Q: A methionine sits among lysines on a helical face of the flagellar protein FliJ. How does this 77-residue minibinder meet that face?

Target: MKFRYVYQKVVDLKSNEKTQAEWMLSAAIGRLQSEQRSLEQLLEEKANTAAVIAAEAESTASMIKLQELQRYMDFLDQAIERKLADIRAAEVNVEHKKTILKGKMLDEKVWLKAKEKAMDKFRHEMLLREQNELDEMATVRFAMRAR

Starting binder: SKREEMARETKLALDVAKIILQALIEIAEEVKEKIKKVPPGSEEHEFLKEEREILLEDFEDQKIVVAELQEKYDALQ

Co-folded model of the target and the binder:
């Protein structure tokens, strides 16, 4: 089989572009998951701090210490709100990379289909050449018999 | 831990694989809508039908990839 696709470099380019888009999507999802883990840590820290406040309030607690713990809770609430915004931004970025990947997947398939059609045409032309050779052999054989 | 890191990496691959699976469905639906806008019997109509069939085959193959990654992830839990 000696099929050589004239536009193989374009097929290769489109395949590489799809692979790059997959890589970028993977990185975007990895960033989103990292942000989600960070939020989980902040929520755990808030729950732990709330428990410390409750325990301190049941003992002979210093008003200064309770005030400091409440300020830390306010800081954690602000950090959680910022992290929620970061997560929303990361989700938007994942959707953007998904849209890009979808476009590259379609591009690659268009070129792979074009290559398949060229290969089918090549095979059809090879079959026609074989049939011509068989027909020529039959004509010669018939002429030789007519002597 | 090492096991936890492997689980996170497998989950990432699984999430990507699921997104690819959904993208194949969406592209196939877009092609289906294009088919409605093209005259039946035209070369473009036949091309789009063949393209959609290939996309659905890729969808079936991608389901296998997702299932394998899901099994791997479940084994790390």
């Amino acid at each position: 089989m000696k099929f050589r696709y004239v536009y193989q470099k374009v097929v290769d380019l489109k395949s590489n572009e799809k692979t790059q888009a997959e890589w970028m999507l993977s990185a975007a999802i990895g960033r989103l998951q990292s942000e989600q883990r960070s939020l989980e840590q902040l929520l755990e820290e808030k729950a732990n701090t709330a428990a410390v406040i409750a325990a301190e309030a049941e003992s002979t607690a210093s008003m200064i210490k309770l005030q400091e713990l409440q300020r830390y809770m306010d800081f954690l609430d602000q950090a959680i709100e910022r992290k929620l915004a970061d997560i929303r931004a990361a989700e938007v970025n994942v959707e953007h990379k998904k849209t890009i990947l979808k476009g590259k997947m379609l591009d690659e398939k268009v070129w792979l289909k074009a290559k398949e059609k060229a290969m089918d045409k090549f095979r059809h032309e090879m079959l026609l050449r074989e049939q011509n050779e068989l027909d020529e052999m039959a004509t010669v054989r018939f002429a030789m018999r007519a002597r | 831990s090492k096991r936890e890191e492997m689980a996170r990496e497998t989950k990432l691959a699984l999430d990507v694989a699921k997104i690819i699976l959904q993208a194949l469905i969406e592209i196939a639906e877009e092609v289906k809508e294009k088919i409605k806008k093209v005259p039946p019997g035209s070369e473009e109509h036949e091309f789009l039908k063949e393209e959609r069939e290939i996309l659905l085959e890729d969808f079936e193959d991608q389901k296998i990839v997702v299932a394998e990654l899901q099994e791997k992830y479940d084994a790390l839990q």

A: Binder helix 1 runs from the target's I29 to that methionine, M105, while helix 2 lies against the target's K109 and K113. All structures here are predictions, and the outcomes are computed from their interfaces, not measured.

Q: The first round changes I to D at position 27, in binder helix 1. What happens?

A: It ranks worse, so the start remains the current lead. I27 rests against the target's K102 and M105, whereas the aspartate variant cannot be placed reliably. A short, charged side chain probably suits that contact poorly.

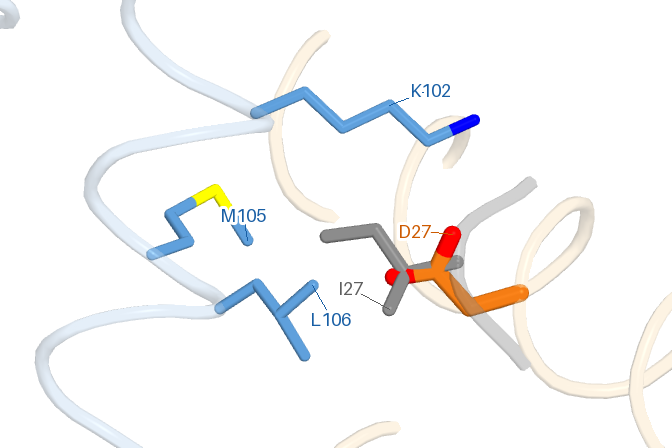
I to D at position 27, with the old side chain gray, the new one orange and target K102, M105 and L106 blue. In every panel, a dashed line is a polar contact in that particular model; the text counts only contacts that most of the models share.

Q: And I to W at position 19, in the same helix?

A: It is predicted to bind worse and is dropped. I19 nestles among the target's L25, I29 and K98. Tryptophan may be too bulky there, though the model offers no dependable arrangement to check.

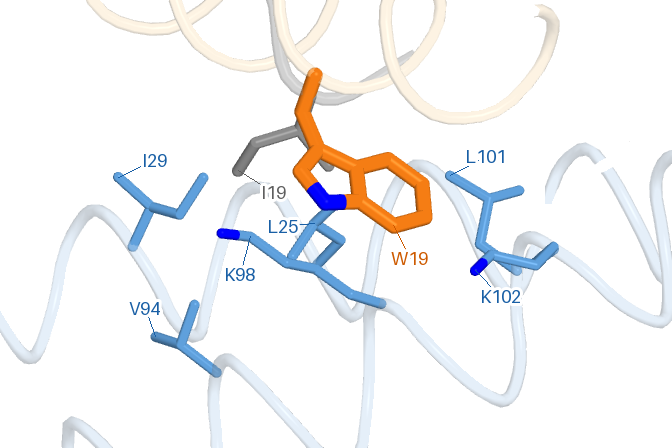
I to W at position 19, with target residues including L25, I29 and K98.

Q: What about L to V at position 12, also in helix 1?

A: It ranks far better and becomes the current lead. Valine keeps leucine's contacts with target S26 and I29 but leaves G30. Binder V16 gains target L25, and binder I20 gains L101 and M105, while binder E50 loses its packing against K113. The new shape may let the helix settle better.

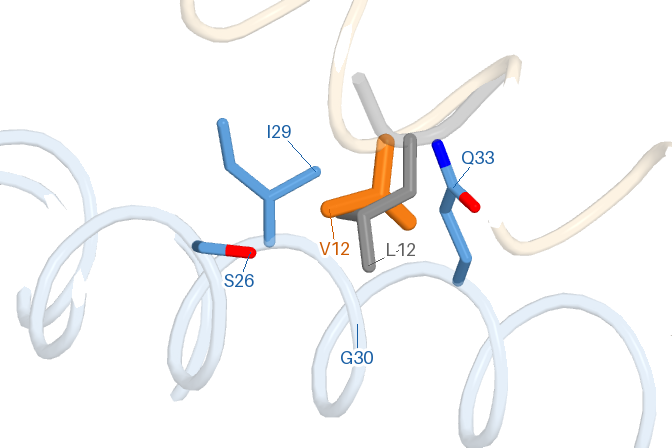
L to V at position 12, beside target S26, I29 and G30.

Q: Next door, K to R at position 11?

A: The ranking is about level, so K11 stays. Both positive side chains only graze the target's Q33.

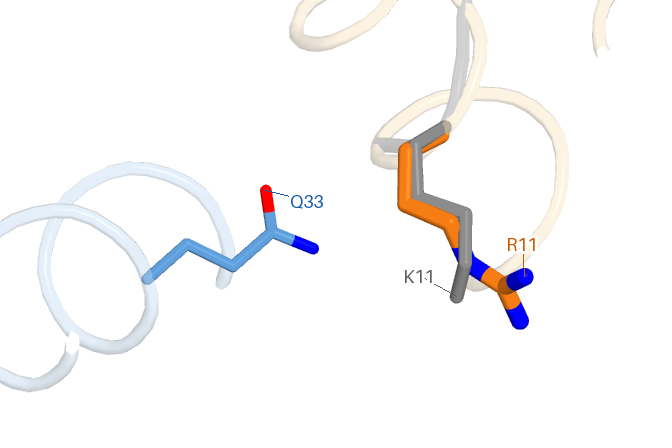
K to R at position 11, with target Q33.

Q: How does V to H at position 16 fare?

A: It is predicted to destabilize the complex greatly, and V16 stays. Valine, on helix 1, sits against target L25 and S26; with histidine, the binder's placement becomes uncertain. A polar ring plausibly fits badly beside that leucine.

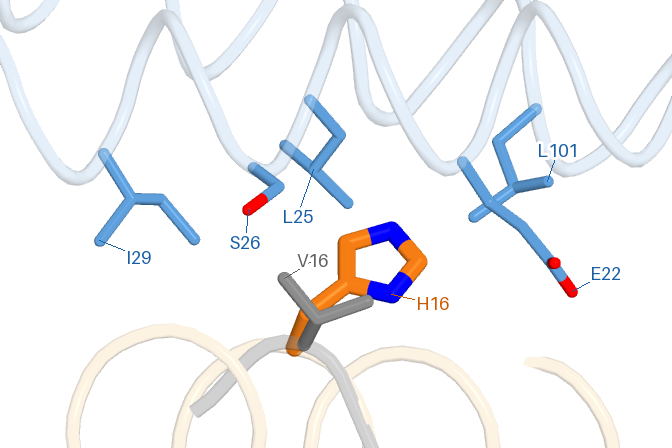
V to H at position 16, laid onto the earlier design's pose, near target L25, S26 and I29.

Q: Further along helix 1, A to L at position 23?

A: This outperforms the current lead in silico and replaces it. Alanine reaches only target M105, while leucine also reaches L101 and K102, probably filling spare room with nonpolar surface. Binder I19 gains target I29, although binder I20 gives up L101 and M105.

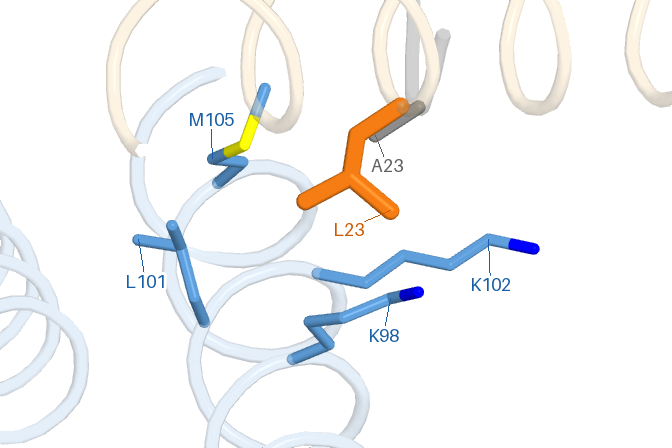
A to L at position 23, facing target L101, K102 and M105.

Q: What about L to G at position 23?

A: It ranks far worse, so leucine is kept. Glycine loses target L101 and K102 and scarcely reaches M105, and binder I19 loses target I29. Having no side chain, glycine likely leaves a gap and may also loosen the helix.

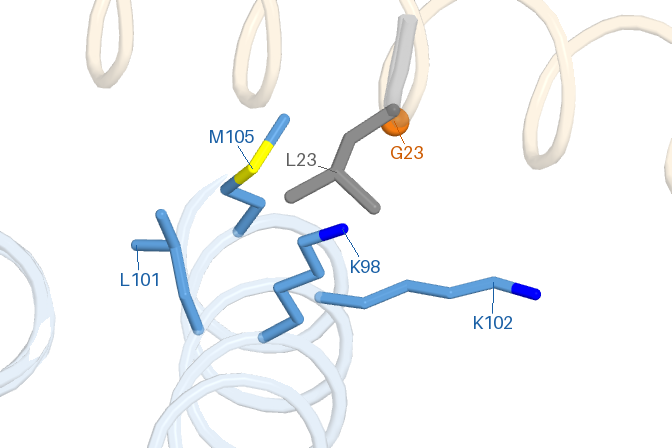
L to G at position 23, facing target L101, K102 and M105.

Q: On helix 2, what does E to L at position 51 do?

A: It is predicted to stabilize the complex, and joins V12 and L23 in the current lead. Glutamate only brushes target K113, whereas leucine lies against K109 and V110. Lysine has a long hydrocarbon stem beneath its charge, which may explain why a nonpolar residue suits this patch. Among other shifts, binder F47 gains target V110 and A114, while binder L55 loses K109.

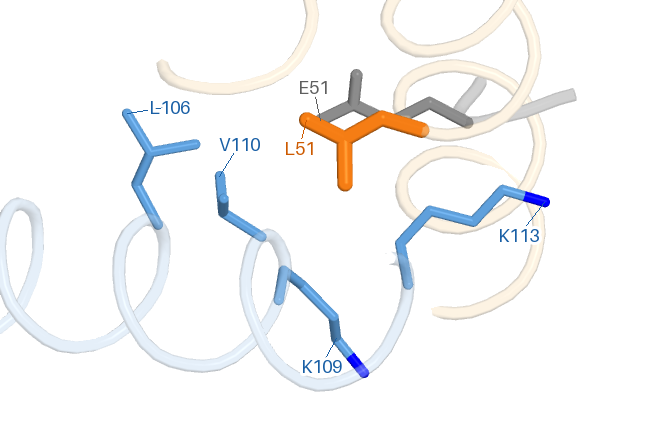
E to L at position 51, near target K109, V110 and K113.

Q: And Q to K at position 22?

A: Predicted binding is essentially unchanged, and Q22 stays. Neither residue at this helix 1 position makes lasting contact with the target.

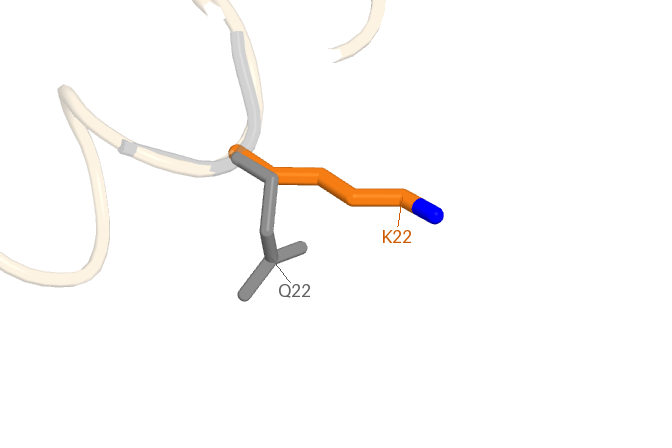
Q to K at position 22, with no target residue close enough to draw.

Q: What comes of I to W at position 27?

A: It underperforms badly in silico and is set aside. Tryptophan keeps target M105 and L106 but trades K102 for K109. The salt bridge from binder E26 to K102 disappears, as does binder F47's contact with V110, suggesting that the large ring disturbs its surroundings.

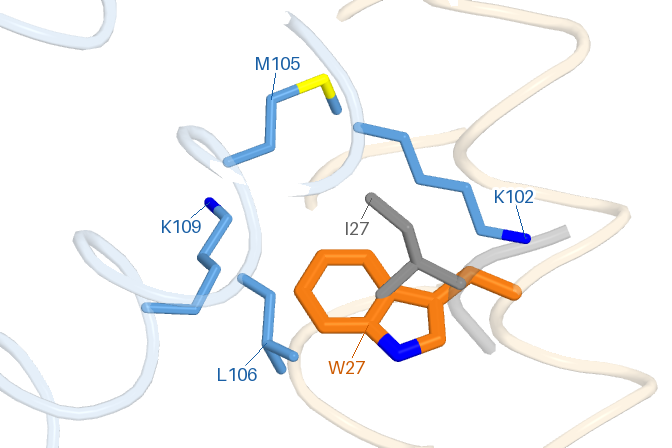
I to W at position 27, with target K102, M105, L106 and K109.

Q: How about L to F at position 23?

A: It ranks about the same, so L23 remains. Phenylalanine holds target K102 and M105 and exchanges L101 for K98. Either sizeable hydrophobic side chain seems able to fill this space.

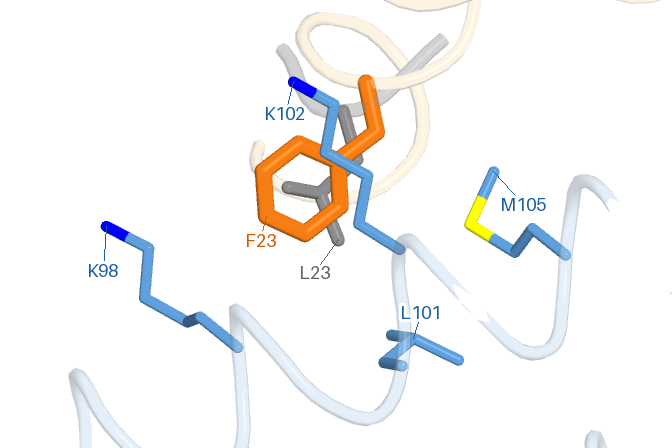
L to F at position 23, with target K98, L101, K102 and M105.

Q: In helix 2, I to Y at position 54?

A: It is predicted to bind about equally well and is not carried forward. Isoleucine touches target K113; tyrosine adds K109 and L112, and binder E50 gains a salt bridge to K117. The contacts don't explain why this brings no benefit.

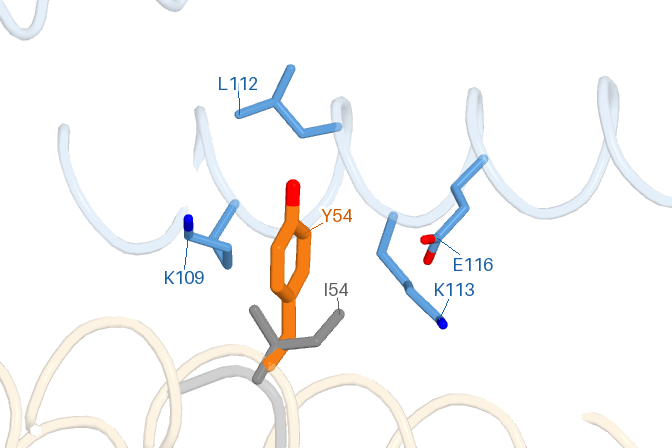
I to Y at position 54, beside target K109, L112 and K113.

Q: One turn away, E to G at position 50?

A: The ranking hardly moves, and E50 stays. Its packing and salt bridge with target K113 are lost, but binder E43 pairs with target K117 and binder L55 regains K109, which may compensate.

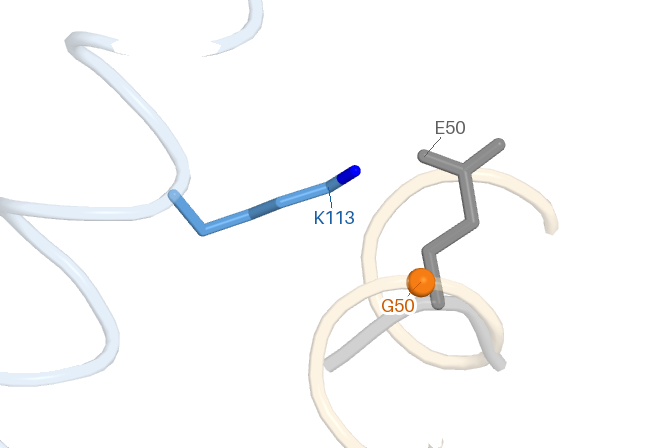
E to G at position 50, with target K113.

Q: What does the round with I to L at position 27 show?

A: A near tie in silico, leaving I27 in place. Leucine meets the same target residues, K102, M105 and L106, as might be expected from its similar size and nonpolar character.

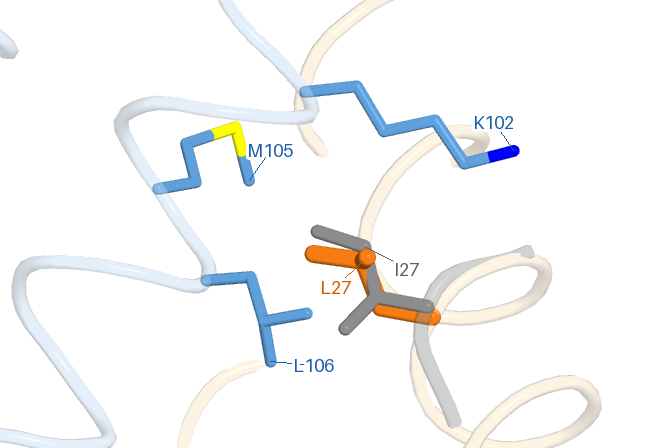
I to L at position 27, against target K102, M105 and L106.

Q: And V to L at position 16?

A: Predicted stability is much the same, so V16 is retained. Leucine keeps target L25 and I29 while losing S26. A somewhat larger aliphatic side chain appears acceptable here.

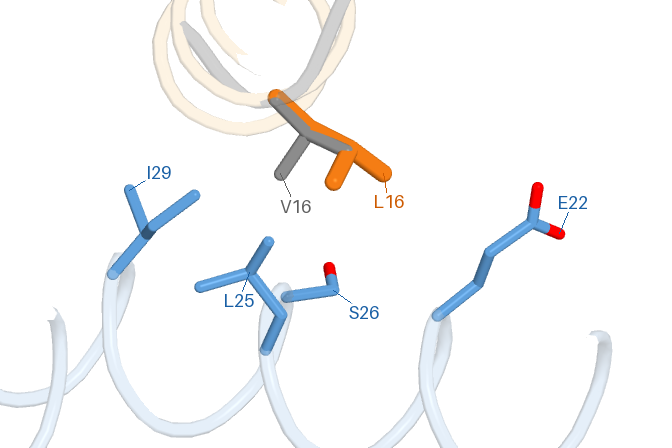
V to L at position 16, near target L25, S26 and I29.

Q: How does V to I at position 12 compare?

A: It ranks alongside the current lead, which stands. Isoleucine touches target S26 and I29 and adds G30. The original leucine reaches G30 too, so shedding that contact is unlikely to explain valine's advantage over leucine.

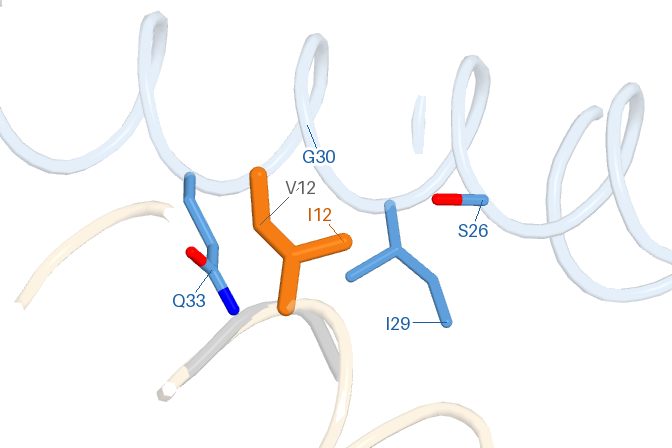
V to I at position 12, beside target S26, I29 and G30.

Q: And V to T at position 12?

A: It performs comparably in silico, and valine stays. Threonine keeps target I29, loses S26 and forms a hydrogen bond to Q33, while binder V16 loses target L25. Valine, isoleucine and threonine all branch at the first side-chain carbon, unlike leucine, so that shape may be what matters.

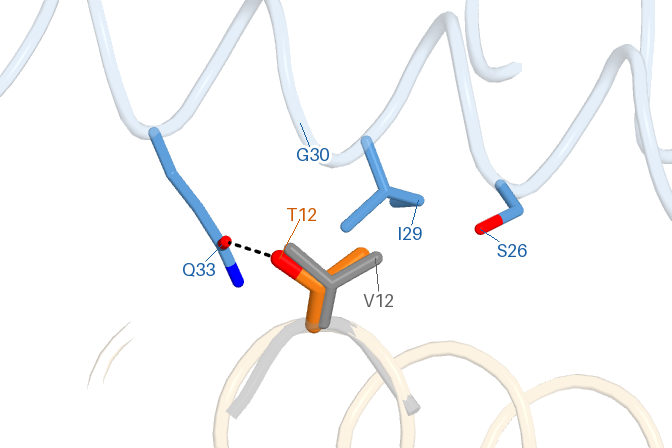
V to T at position 12, beside target S26, I29 and Q33.

Q: Which design is best overall?

A: The one with three substitutions: L to V at position 12, A to L at position 23 and E to L at position 51. It ranks far better than the start, and its interface is predicted with confidence.

Final binder: SKREEMARETKVALDVAKIILQLLIEIAEEVKEKIKKVPPGSEEHEFLKELREILLEDFEDQKIVVAELQEKYDALQ

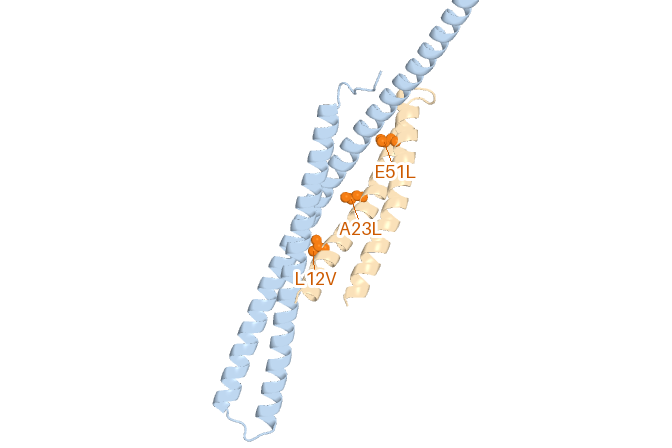
The final complex, with the target pale blue, the binder pale orange and side chains that differ from the start as orange spheres.

Q: So what does this target want from a binder?

A: The predictions favor a well-fitted hydrophobic stripe along helix 1. Near target L25 and I29, that means a beta-branched residue at binder position 12, valine or leucine at 16, and isoleucine at 19. Around target M105, it means leucine or phenylalanine at 23 and isoleucine or leucine at 27. On helix 2, they favor leucine at 51, joining F47 against target V110.

Modelled salt bridges flank this core, from binder E26 and E30 to target K102 and from binder D58 to K109, though no substitution tests them directly. Binder positions 11, 22, 50 and 54 tolerate the changes tried. The predictions argue against leucine at 12, histidine at 16, tryptophan at 19 or 27, aspartate at 27, and residues as small as alanine or glycine at 23.